User: What chemical problem does this site on the oxygen regulatory protein NreC pose?

Expert: It mixes oily side chains, such as Leu94, Phe137, Phe140 and Val202, with charged ones, such as Lys169, Arg186 and Arg203. A binder must cover the former while accommodating the latter. The structures and outcomes here are computed, so experiments might show something different.

User: The target is: MNHEIRVLLADDHPMVREGLKASLDGEGGITVVAAAENGAKALELAEELKPDVVLLDISMPVMGGMEAAEAFAARLPDIKVLALTMHEDREYILKMVQLGVSGYVLKNVDAEEIILAIQTVFRGGTFFSSGASQHLFAQFNNTDDKPQVHLTQREEDVLGLLADGLCNKEIADRLNISVRTAEAHRQNIRKKLNIKTSAGLVRYAIEERLVKS

The starting binder, our first template, has two helices: HHDDDDDDDEEDEEEEERERRDILEELIQELKKFQRELQNLRLLLRIAEALGDSQMGPAERRRIIRRIRRQIRRHRRVIRMIRRLIRRLRRQ

Does Ile23Phe+Arg88Lys leave binding intact?

Expert: Yes, and predicted binding improves, so this mutant becomes the template. Ile23 only grazes the target's Arg186, whereas Phe23 rests against its Ser198, Ala199 and Val202. Lys88 keeps arginine's hydrogen bond to the target's Asp164 backbone. The ring plausibly adds useful coverage, but neither change is tested alone.

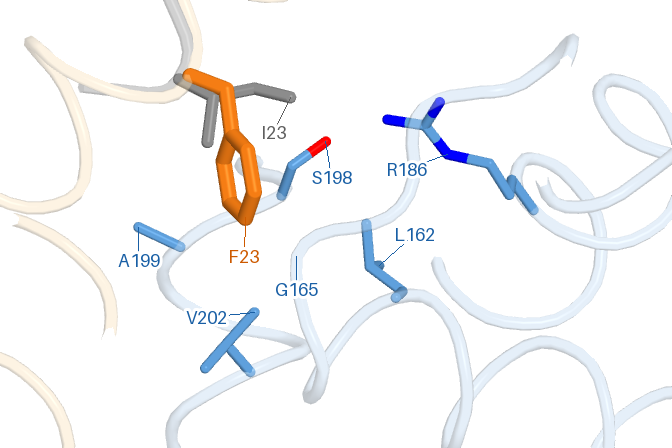
Ile23Phe near target Ser198, Ala199 and Val202, with the old side chain gray, the new one orange and target residues blue. Each close-up shows one of several predicted models, with close polar atoms joined by dashes; a bond that most other predictions lack is treated as absent in the text.

User: Does Leu44Met cost us anything?

Expert: No, predicted binding holds, and the template stays. Both side chains contact the target's Leu94, Leu136, Phe137 and Phe140, so flexible methionine seems an adequate substitute on this oily patch.

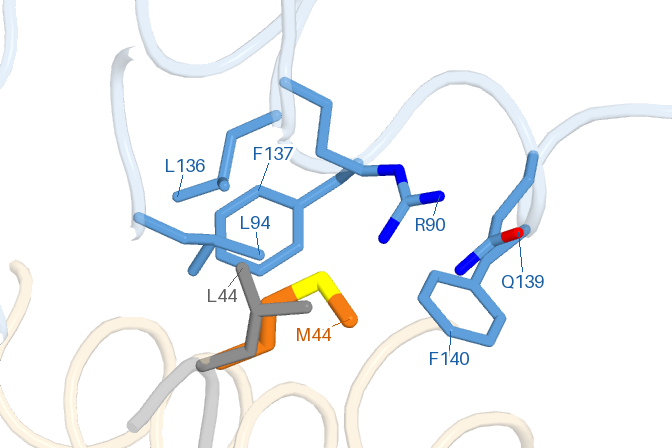
Leu44Met among target Leu94, Leu136, Phe137 and Phe140.

User: Tighter or looser binding after Gln71Ser?

Expert: Neither, really, in the prediction, so Gln71 stays. It merely brushes the target's Phe140, and the shorter serine gives up little by making no lasting contact.

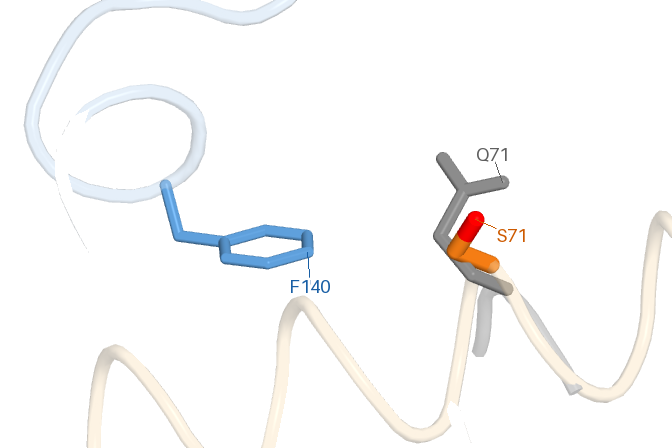
Gln71Ser beside target Phe140.

User: Does Ala48Val make the binder stickier?

Expert: No, it is modelled as about equally sticky and is not kept. Both residues touch the target's Phe137, and valine's extra carbons find no new partner.

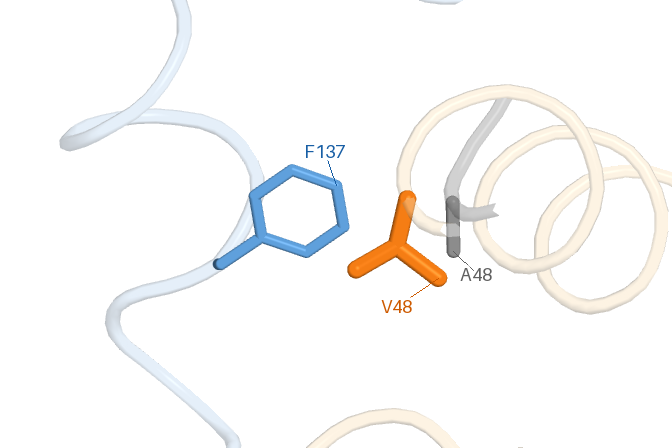
Ala48Val beside target Phe137.

User: Compared with the template, does Met81Phe improve binding?

Expert: Yes, predicted binding improves, giving a new template. Both residues lie against the target's Ile206. Elsewhere, binder Glu19 gains a hydrogen bond to the target's Asn168 backbone, while binder Leu43 loses target Leu94. A rigid ring may cover the hydrophobic surface better, though the contacts don't settle why.

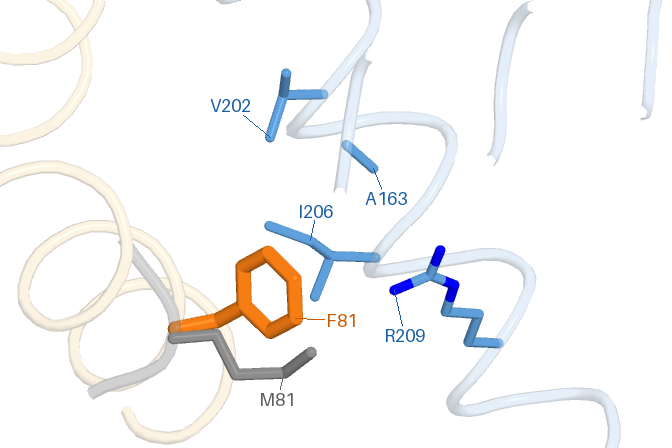
Met81Phe near target Ala163, Val202 and Ile206.

User: Does Leu41Val leave binding intact?

Expert: Yes, predicted binding is essentially untouched, and the template stands. The shorter valine loses leucine's contact with the target's Phe140, suggesting that this contact is dispensable.

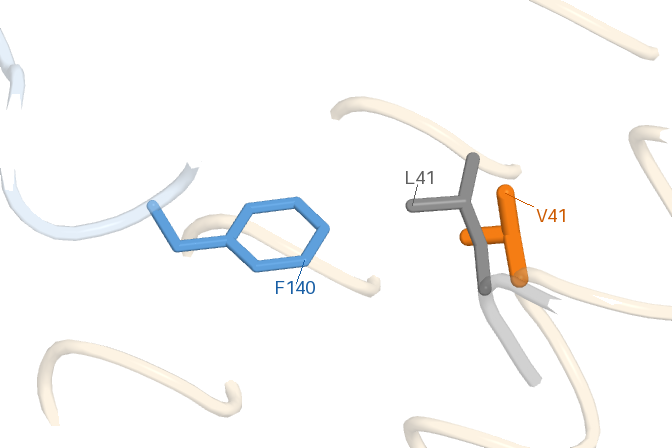
Leu41Val beside target Phe140.

User: Does Phe34Tyr+Ile64Ala+Leu85Val cost us anything?

Expert: Yes, predicted binding falls sharply, and the mutant is discarded. In the template, Phe34 leans on the target's Arg203, Ile64 meets its Phe137 and Phe140, and Leu85 skims the surface around its Gly165. The mutant cannot be placed reliably, so its contacts are unknown. Shrinking Ile64 could remove important hydrophobic contact, but blame cannot be assigned to one change.

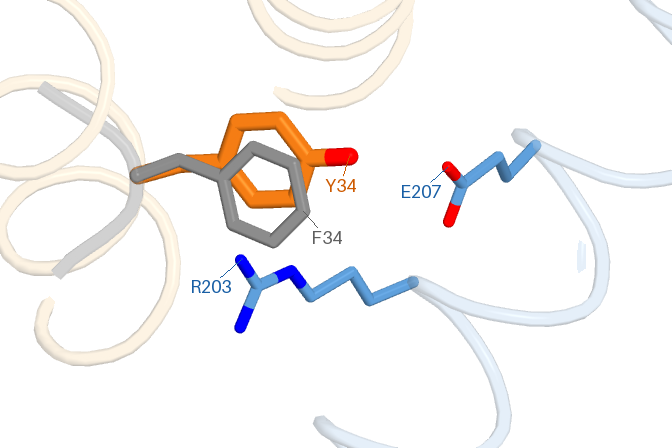
Phe34Tyr near target Arg203 and Glu207.

User: Tighter or looser after Glu30Lys?

Expert: Looser, by prediction, so Glu30 stays. It forms a salt bridge with the target's Arg203. Lysine pairs with the target's Glu207 instead, the binder shifts, and binder Glu19 loses its links to target Asn168 and Arg186. The new bridge apparently cannot make up for the disruption.

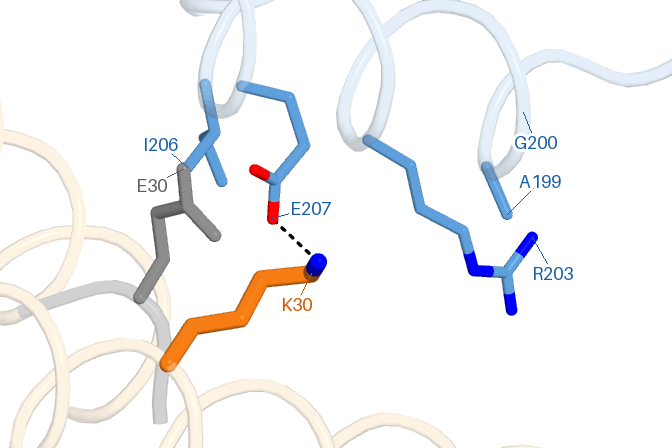
Glu30Lys near target Arg203, Ile206 and Glu207.

User: Does Arg63Ala make the binder stickier?

Expert: No, expected binding is about the same, and the template is unchanged. Neither residue holds a steady contact with the target, which probably explains the indifference.

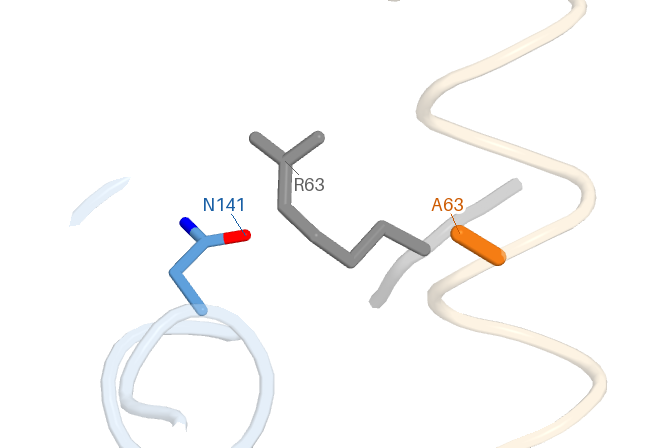
Arg63Ala near target Asn141.

User: Does Arg74Val improve on the template?

Expert: No, predicted binding declines, so Arg74 remains. Arginine only grazes the target's Leu210, and valine grazes that residue and Glu207, which explains little. Farther away, binder Glu19 loses its links to target Asn168 and Arg186, and binder Phe23 loses target Leu162, so the effect may be indirect.

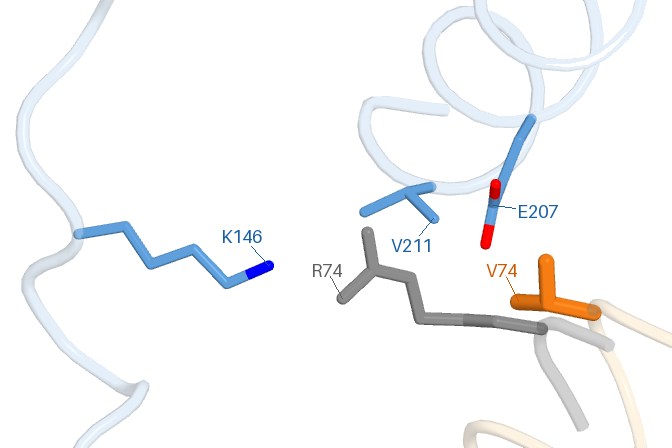
Arg74Val near target Glu207 and Val211.

User: Does Glu19Val+Ala48Met leave binding intact?

Expert: No, it impairs predicted binding and is dropped. Glu19 hydrogen-bonds to the target's Asn168 backbone and pairs with its Arg186. Valine can do neither and loses steady contact. Met48 touches the target's Phe137, as alanine does. The missing carboxylate is the likelier cause, though the changes are not separated.

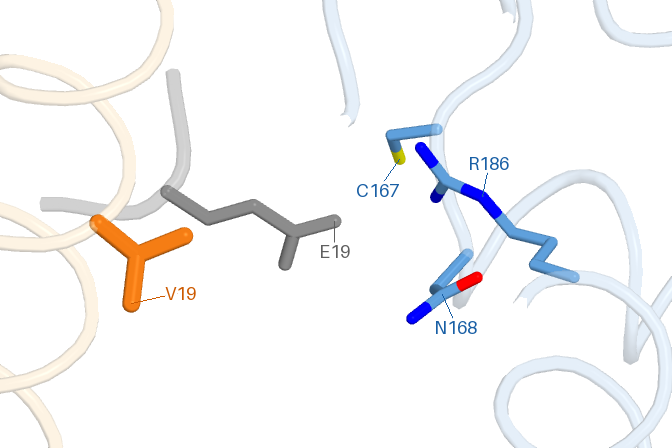
Glu19Val near target Cys167, Asn168 and Arg186.

User: Does Glu16Lys+Leu44Trp+Leu85His cost us anything?

Expert: Yes, predicted binding weakens, and the template stays. Lys16 forfeits glutamate's salt bridge to the target's Lys169. Trp44 keeps leucine's partners and adds target Arg90, while His85 sits more closely against target Gly165 and Val202. Binder Glu19 again loses its polar links. Added contact does not guarantee a gain, and any of the three changes could be responsible.

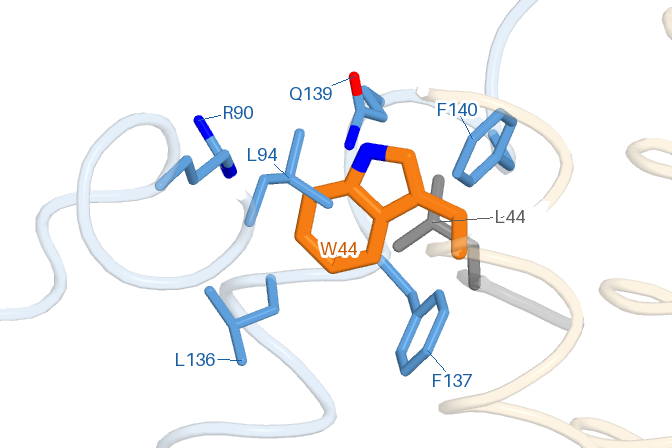
Leu44Trp among target Arg90, Leu94, Phe137 and Phe140.

User: Tighter or looser after Phe23Tyr?

Expert: Looser in the model, so Phe23 stays. Tyrosine keeps the target's Ser198 and Val202 but trades its Leu162 for Ala199, and binder Glu19 loses its hydrogen bond and salt bridge. The added hydroxyl probably fits this largely nonpolar spot poorly.

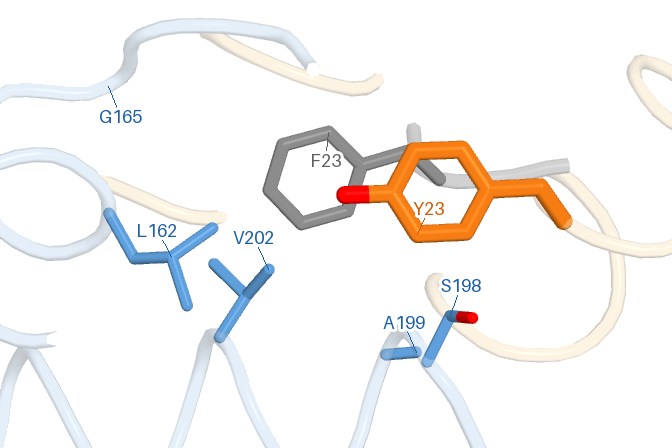
Phe23Tyr near target Leu162, Ser198, Ala199 and Val202.

User: Does Glu26Lys make the binder stickier?

Expert: No, it is predicted to be less sticky and is set aside. Glu26 touches the target's Thr197 and hydrogen-bonds to the backbone of its Ser198 and Ala199. These begin a helix, where exposed NH groups welcome a carboxylate. Lysine cannot accept such bonds and only brushes Ala199, which likely explains the decline.

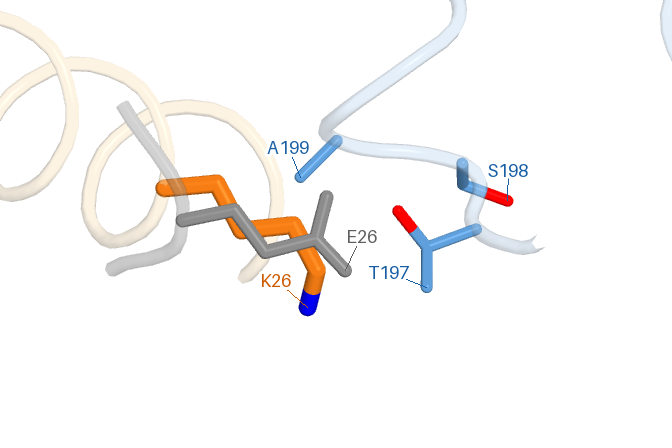
Glu26Lys near target Thr197, Ser198 and Ala199.

User: Compared with the template, does Phe34Val improve binding?

Expert: Yes, computed binding improves, and this becomes the template. Valine keeps phenylalanine's contact with the target's Arg203, and binder His75 gains a hydrogen bond to that arginine. Binder Arg77 also moves from target Leu210 to Ser213. The smaller side chain may leave Arg203 room to reach polar partners.

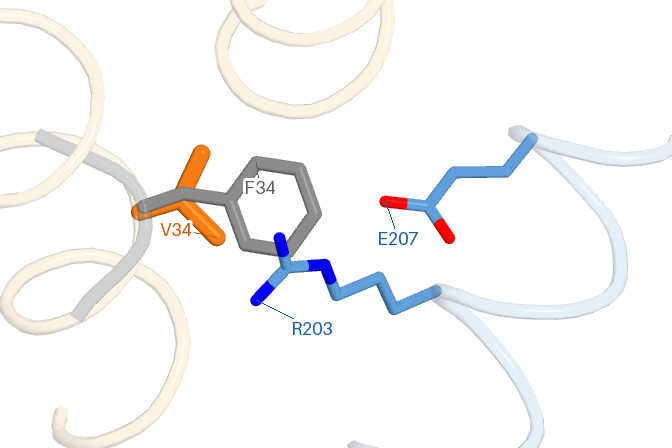
Phe34Val near target Arg203 and Glu207.

User: Does Phe23Leu+Arg77Ala+Val78Ile leave binding intact?

Expert: Yes, predicted binding is essentially untouched, so the template stays. Leu23 keeps the target's Ser198 but loses its Leu162 and Val202. Ala77 removes a positive charge near target Arg209, and Ile78 trades target Arg203 for Glu207 while keeping Ile206. Losses and gains may cancel, or each may be small.

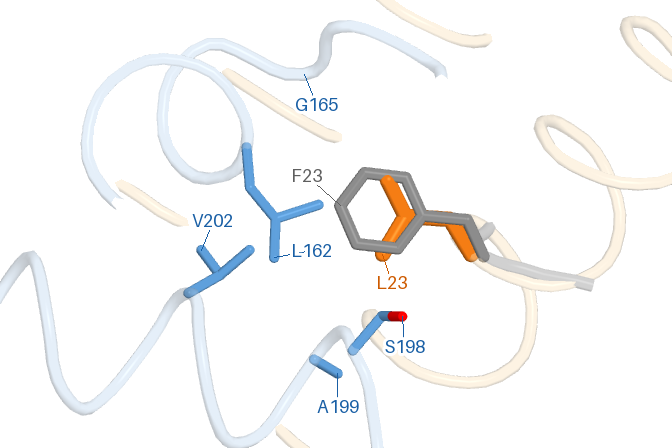
Phe23Leu near target Leu162, Ser198 and Val202.

User: Does Asn40Asp+Leu44Met+Glu60Tyr cost us anything?

Expert: No, it gains predicted binding and becomes the template. Asp40 touches the target's Leu94, as asparagine does. Met44 keeps leucine's partners except target Phe137. Tyr60 lies against the target's Asn141 and hydrogen-bonds to it, where glutamate hardly reaches. Leu44Met alone is neutral on an earlier template, so tyrosine is a plausible contributor, but Asp40 cannot be excluded.

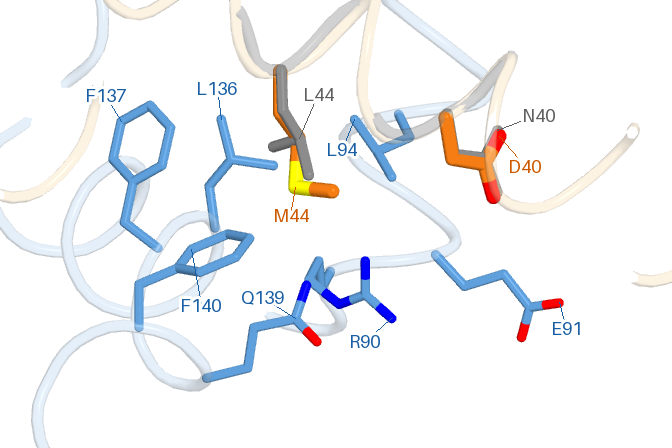
Leu44Met and Asn40Asp near target Arg90, Leu94 and Phe140.

User: Which design is best overall?

Expert: That last mutant, which is predicted to bind far better than the start, with a confidently modelled interface. It carries Ile23Phe+Phe34Val+Asn40Asp+Leu44Met+Glu60Tyr+Met81Phe+Arg88Lys.

Its sequence is: HHDDDDDDDEEDEEEEERERRDFLEELIQELKKVQRELQDLRLMLRIAEALGDSQMGPAYRRRIIRRIRRQIRRHRRVIRFIRRLIRKLRRQ

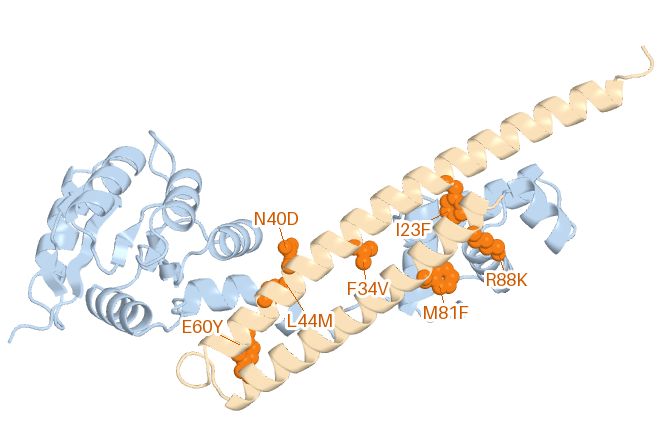
The final complex, with the target pale blue, the binder pale orange and side chains differing from the start as orange spheres.

User: What does this target want from a binder?

Expert: The predictions favor acidic side chains along the binder's first helix: Glu26 at the target's Ser198 and Ala199 backbone, and Glu30 at its Arg203. Glu16 and Glu19, facing target Lys169 and Arg186, also look useful, though they are changed only in combinations.

They also favor hydrophobic coverage. Binder Phe23 and Phe81 cover the target surface around Leu162, Val202 and Ile206. Binder Met44, Ile47, Ile64 and Ile68 cover the patch around target Phe137 and Phe140, with leucine also acceptable at 44. Valine does better than phenylalanine at binder position 34, and tyrosine at 60 may add a useful hydrogen bond. Binder positions 41, 48, 63 and 71 tolerate the single changes tried.

The predictions argue against lysine at binder positions 26 or 30, tyrosine at 23, valine at 74, and making Phe34Tyr+Ile64Ala+Leu85Val together. Several mutants with weaker predicted binding lose the polar links of binder Glu19, so changes that disturb them, even from a distance, deserve caution.